Researcher: The target is YncA, an L-amino acid N-acyltransferase from Halobacteria, and the binder is a 68-residue minibinder.

Target sequence: MSAQRDRSDRTTTEGKRSESSGSACGGWDSGRCVGTPVCPPRCPRFLDKEGRRWTLRPAAENDLEALLEMYDAFGPADRAQGVPPIGARRQREWIELLFEEGWNVVAEAEDGRLLGHAVYTPMDVPDPELAVFVHPEYRGRGLGTELCRHVIATAAERGRERLVLHVETHNRAAITVYRRLGFVTEAREVDLRMALELNEPIATDVRRPPAARER

Starting binder: GIDYKKMRDAELLALLSISKDPLKLVMQIVMAVLNARDGRNPDEVSRENKAFKRRLFKALKKVMRARS

Folding the sequences together gives this model.
Amino acid sequence: MSAQRDRSDRTTTEGKRSESSGSACGGWDSGRCVGTPVCPPRCPRFLDKEGRRWTLRPAAENDLEALLEMYDAFGPADRAQGVPPIGARRQREWIELLFEEGWNVVAEAEDGRLLGHAVYTPMDVPDPELAVFVHPEYRGRGLGTELCRHVIATAAERGRERLVLHVETHNRAAITVYRRLGFVTEAREVDLRMALELNEPIATDVRRPPAARER
Amino acid sequence: GIDYKKMRDAELLALLSISKDPLKLVMQIVMAVLNARDGRNPDEVSRENKAFKRRLFKALKKVMRARS
């Protein structure tokens, strides 16, 4: 029998909603959460180092405008390899491509703004590329790491074999995050190409429910 | 410069097939196309770009699947 409880709680609405432990979602009281049969590959609830609540969830078509608002905050120092492109028209075309060809996850703040975005592209090949973007004013909270964990979880759940990424050599913070997540450098040129094999233990660990995680 | 949008599908496939990193190359091509100056109607250019990106990703997927 499928779960009778709905896990949609953006509005704290109880349409098909949850109870705790054993058979129900624990909500933000995640210390006892062992997951449910209807949970996504990784729990969307993220509590950052400052105690702020974030919802990390698959992107929907109507997120386009909110992502354009996020990317408007990106200046020249926040771009790498021409991405995100300059200007709202080019950004819209770029986001539409990512929505069409990739699997996308967004980080939603309590006020409803989108302040992070990650994607793997193309979504239907064995070794897609990971890209991660965090609003410049919201870096250093663990959002980038958590967005990566969501991509790893879904890519593994959907049978991808590995994830690949490219990172500029001077971006020491991002490289540290990727190494901690198990990415290994495969090539060194102007930038680094790094990869994670999705049969590695980290790909299973990121899919564990909150109570079963080591972190 | 190179006008990628005028390349035939076979030429795109050949280009990607010899690349050591075809996914990186495709993203570079997408950015080059998005950033290209074009004096024509923006709606017409946008339709051409969308059609080209679909052709480009079709070729990319062929190369990536053949290698895996």

What is the site like?

Modeller: It spans a helical stretch of the target, where W94 and L97 lie among glutamates, an acidic loop around D124, and strands bearing E129, H166 and R193. The binder meets it mainly with helices 2 and 3. All structures and binding effects here are inferred by computation, not observed.

Researcher: What does L34→Q do to the starting binder?

Modeller: The mutant is predicted to bind much more weakly. In helix 2, L34 rests against target E93 and makes a backbone hydrogen bond with target R90. Glutamine could keep a backbone bond, so losing nonpolar packing is the likelier cause, though the mutant has no reliable pose to confirm it.

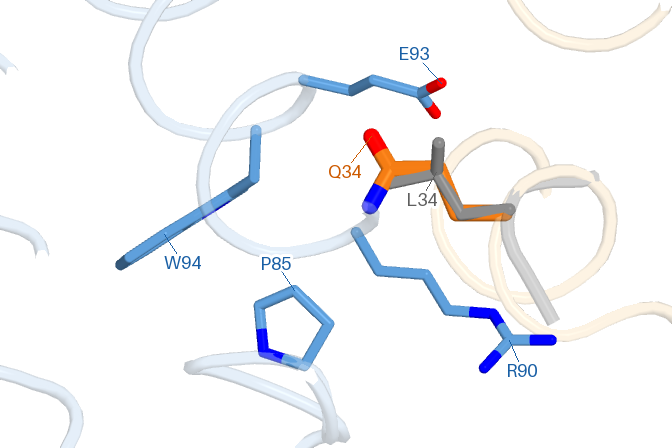
L34→Q, with the old side chain gray, the new one orange, and target P85, R90, E93 and W94 blue. The close-ups each come from a single predicted structure, whose polar contacts are dashed; only those that persist from model to model count as bonds in the text.

Researcher: And D21→T?

Modeller: Computed binding goes down sharply. This loop aspartate hydrogen-bonds to target H166 and forms a salt bridge with target R193. Threonine lacks the charge for that bridge, which may explain the drop, but its own contacts are uncertain.

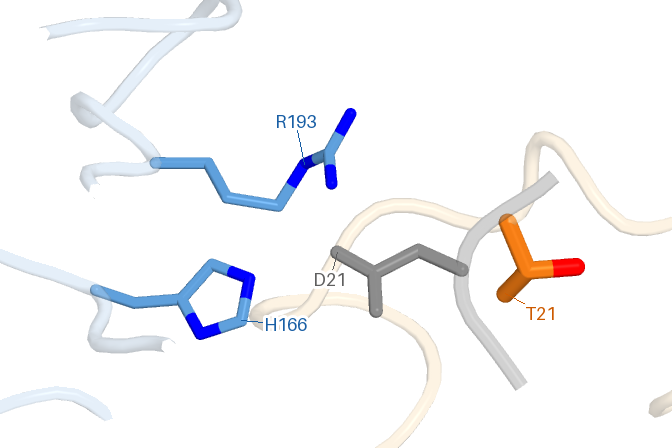
D21→T, overlaid on the earlier design's pose, with target H166 and R193.

Researcher: What about D21→G + R54→M?

Modeller: Predicted binding is greatly reduced, and the binder cannot be placed with confidence. Both replacements remove a charge: D21 pairs with target R193, and R54, in helix 3, with target E100. This mutant cannot apportion the loss between them.

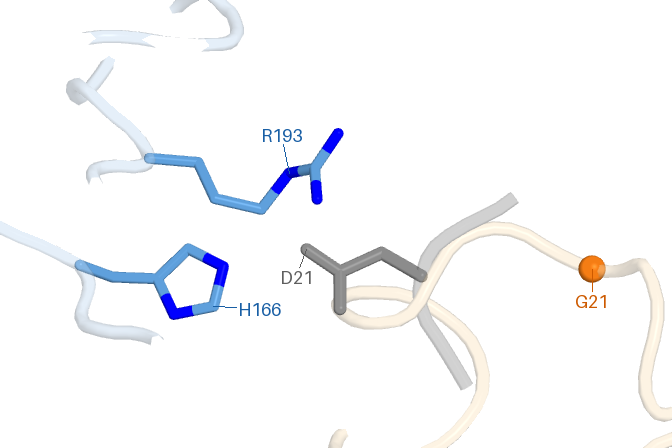
D21→G, overlaid on the earlier design's pose, with target H166 and R193.

Researcher: How does K61→R fare?

Modeller: It is predicted to bind more tightly and becomes the parent, the best design so far, on which replacements are made. In helix 3, both side chains form salt bridges with target E101 and D124 and lie against D124 and V125. The contacts therefore don't explain the gain, though arginine's broader charged group may suit these carboxylates better.

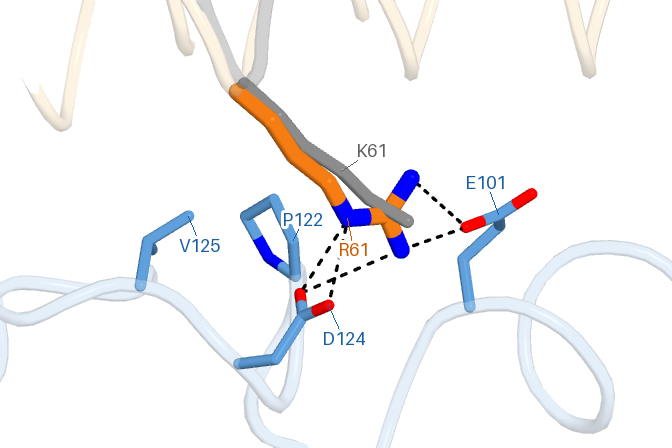
K61→R beside target E101, P122, D124 and V125.

Researcher: What happens with R54→Q on that parent?

Modeller: Computed binding goes down steeply. Arginine lies against target E100 and pairs with its charge, whereas glutamine offers only a hydrogen bond. A neutral polar contact seems a poor substitute here.

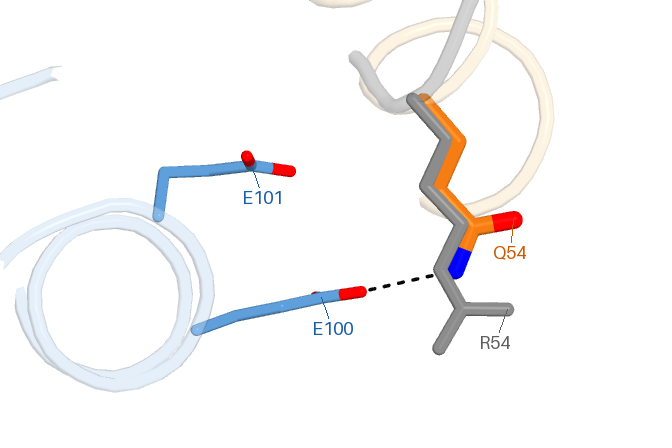
R54→Q with target E100 and E101.

Researcher: And L34→Q with the binder's R61 in place?

Modeller: Predicted binding is again greatly reduced, with no dependable pose. The parent's leucine sits against target E93 and W94 and keeps its backbone bond with R90. A polar amide probably suits the tryptophan's surface less well.

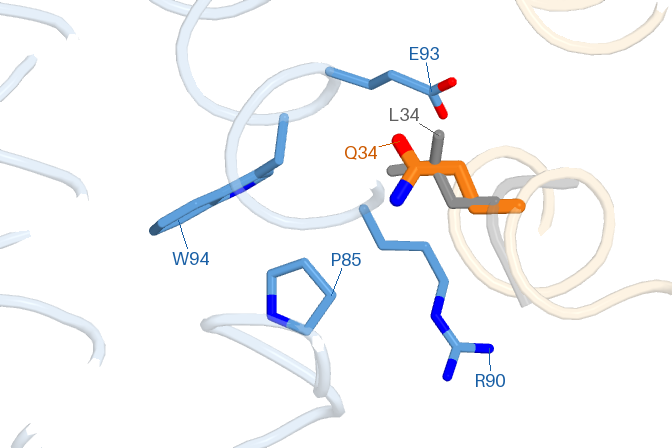
L34→Q near target P85, R90, E93 and W94.

Researcher: What does K24→H do?

Modeller: This mutant is predicted to bind far more weakly. From helix 2, lysine runs along target H166 and forms a salt bridge with target D191. Histidine is shorter and mostly neutral, so it plausibly loses that pairing, although its placement is unresolved.

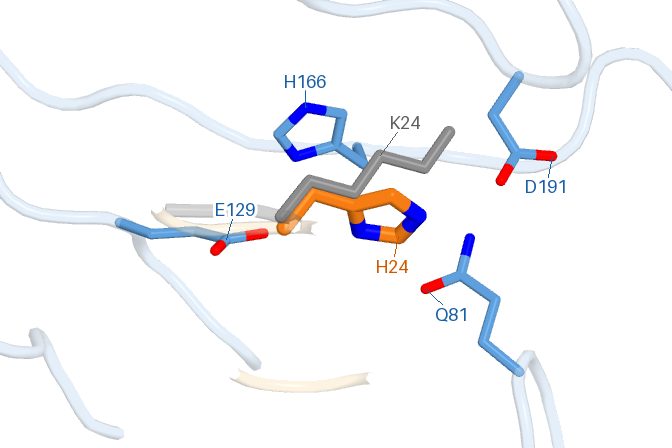
K24→H among target Q81, E129, H166 and D191.

Researcher: How about F57→W?

Modeller: Computed binding goes down by a wide margin. F57, in helix 3, nestles among target L97, E101, T121 and P122. Tryptophan is also aromatic but may be too bulky for that space; no trustworthy pose is available to check.

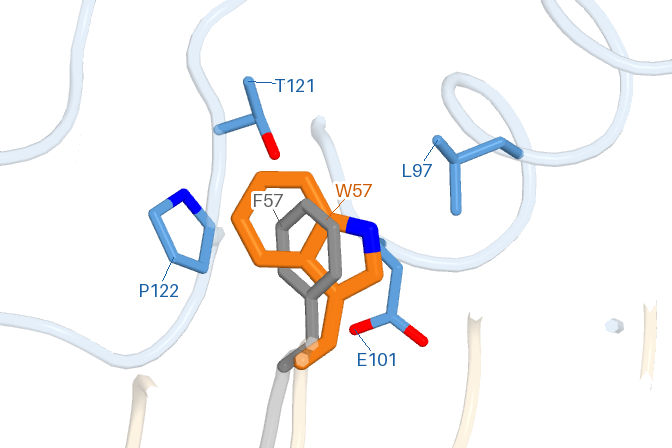
F57→W with target L97, E101, T121 and P122.

Researcher: And K50→L?

Modeller: Predicted binding is much reduced. Either side chain at this helix 3 position only grazes target E100, so direct contacts don't account for it. Losing a positive charge near an acidic surface is one possibility.

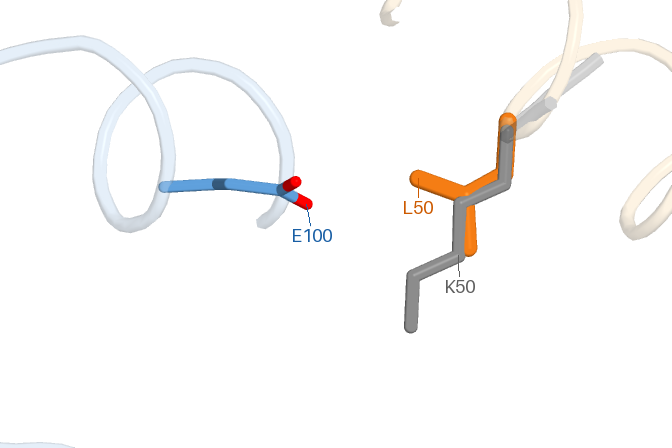
K50→L beside target E100.

Researcher: What comes of N35→Q?

Modeller: The mutant is predicted to bind much more weakly. The amide in helix 2 extends by a methylene, yet both versions scarcely reach target R90. The contacts leave this large loss unexplained.

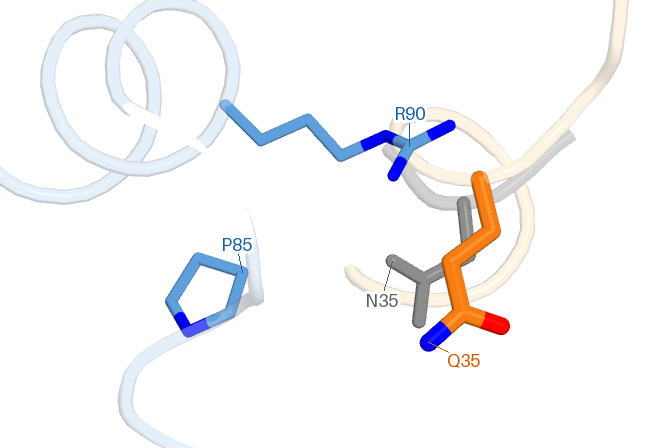
N35→Q near target P85 and R90.

Researcher: What about R65→F?

Modeller: Computed binding goes down. Near the end of helix 3, arginine forms a salt bridge with target D124 and hydrogen-bonds to its backbone. Phenylalanine instead leans on target V125, which apparently does not repay the lost polar interactions.

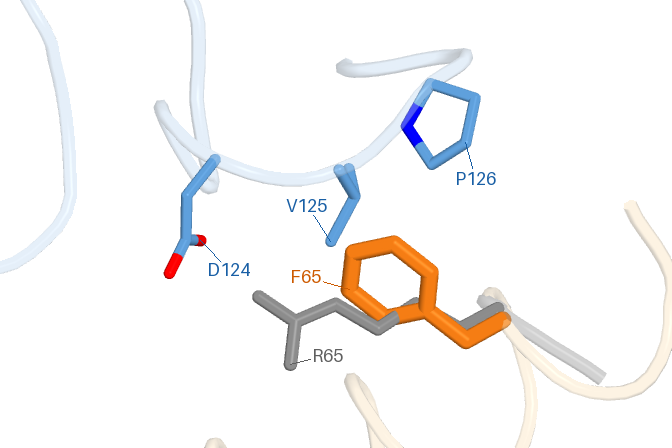
R65→F with target D124, V125 and P126.

Researcher: How does L23→H fare?

Modeller: Predicted binding is improved, and this mutant becomes the parent. Like leucine, histidine lies against target E129 from helix 2, but it adds hydrogen bonds to the side chain and backbone of target T121. A ring that can both pack and hydrogen-bond may suit this partly polar patch.

Other contacts shift too. Binder N35 gains a hydrogen bond to target R90, and R61 meets target P122. However, binder D21 loses its bridge to R193 and nears the like-charged E129, while binder K24 and F57 lose their packing against H166 and T121, respectively.

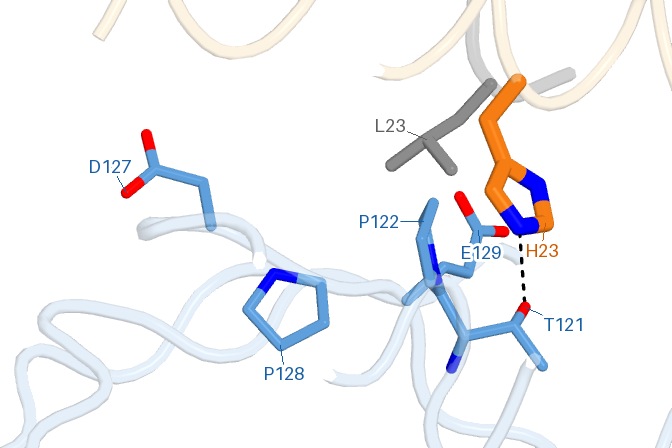
L23→H among target T121, P122, D127, P128 and E129.

Researcher: And M27→R + K53→F?

Modeller: Computed binding goes up, so both are carried forward in the parent. In helix 2, methionine only brushes target W94 and L97, whereas arginine lies along target Q81 and V83 and forms a salt bridge with E129. In helix 3, phenylalanine gives up lysine's hydrogen bond to the target E93 backbone but keeps contact with L97, a natural partner for a nonpolar ring.

Meanwhile, binder D21 regains its bridge to target R193, settles against H166 and no longer crowds E129. Binder H23 switches its hydrogen bonding from target T121 to the D127 backbone. Neither replacement appears alone, so neither can take the credit.

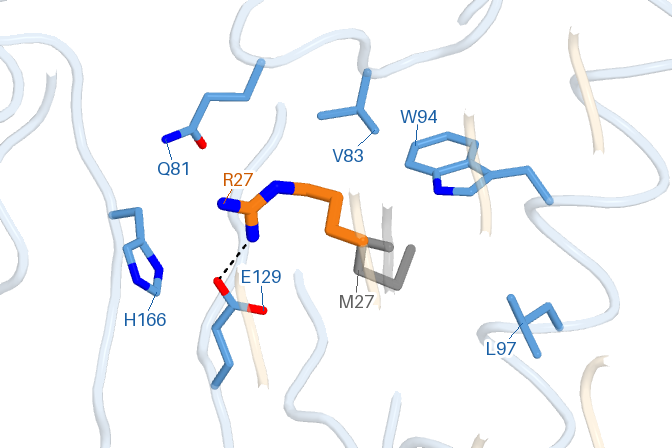
M27→R with target Q81, V83, W94, L97, E129 and H166.

Researcher: What does L60→I do?

Modeller: Predicted binding is essentially unchanged, and the parent keeps leucine. L60, in helix 3, rests on target P122, while isoleucine hardly reaches it. A looser contact seems tolerable, at least with a similar hydrophobic residue.

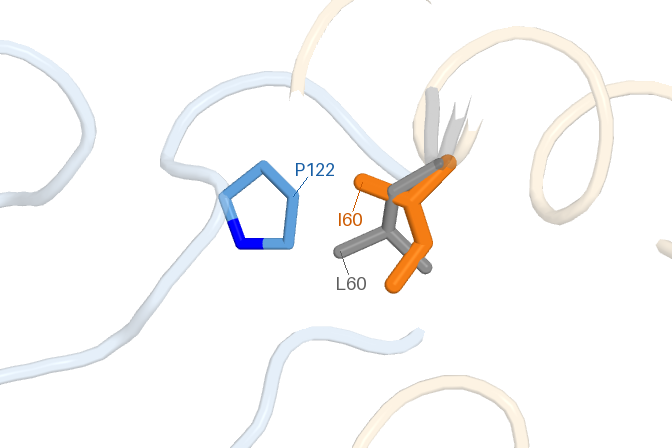
L60→I beside target P122.

Researcher: How about F53→M + L60→N?

Modeller: The mutant is predicted to bind far more weakly, and its pose is uncertain. The parent's F53 covers target L97, and L60 meets target P122. Trading a ring for a flexible chain and leucine for a polar amide may erode this nonpolar surface, but their effects cannot be separated.

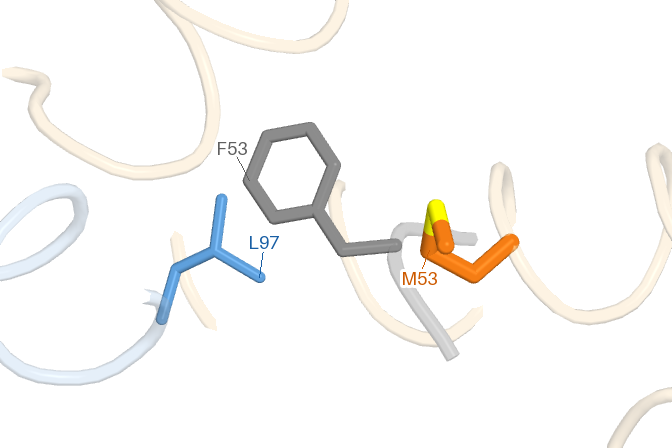
F53→M, overlaid on the parent's pose, with target L97.

Researcher: Which design is best overall?

Modeller: The one carrying L23→H + M27→R + K53→F + K61→R. It is predicted to bind much more tightly than the start, and its interface is modelled with confidence.

Final binder: GIDYKKMRDAELLALLSISKDPHKLVRQIVMAVLNARDGRNPDEVSRENKAFFRRLFKALRKVMRARS

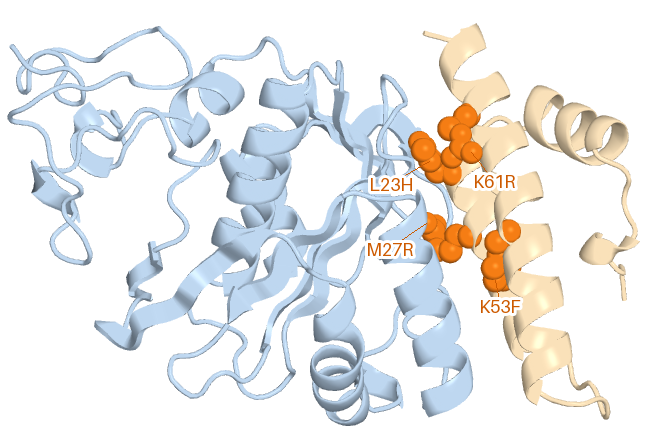
The whole final complex, with the target pale blue, the binder pale orange, and side chains that differ from the start as orange spheres.

Researcher: What does this target want from a binder?

Modeller: The predictions favor a nonpolar center bordered by matched charges. Binder V30, F53 and F57 cover target L97, M31 and L34 meet target W94, and F57 and L60 meet target P122. Around them, binder arginines 27, 54, 61 and 65 pair with target E129, E100, E101 and D124, respectively, and K50 pairs with target E96 in the final model. Aspartate suits binder position 21, facing target H166 and R193, and histidine offers packing and hydrogen bonding at 23. The gain from R27 and F53 is supported only as a pair.

In the binder, the predictions argue against removing charge at 21, 24, 50, 54 or 65, putting a polar amide at 34, or enlarging F57 or N35. Position 60 tolerates isoleucine, but asparagine there together with methionine at 53 is strongly disfavored.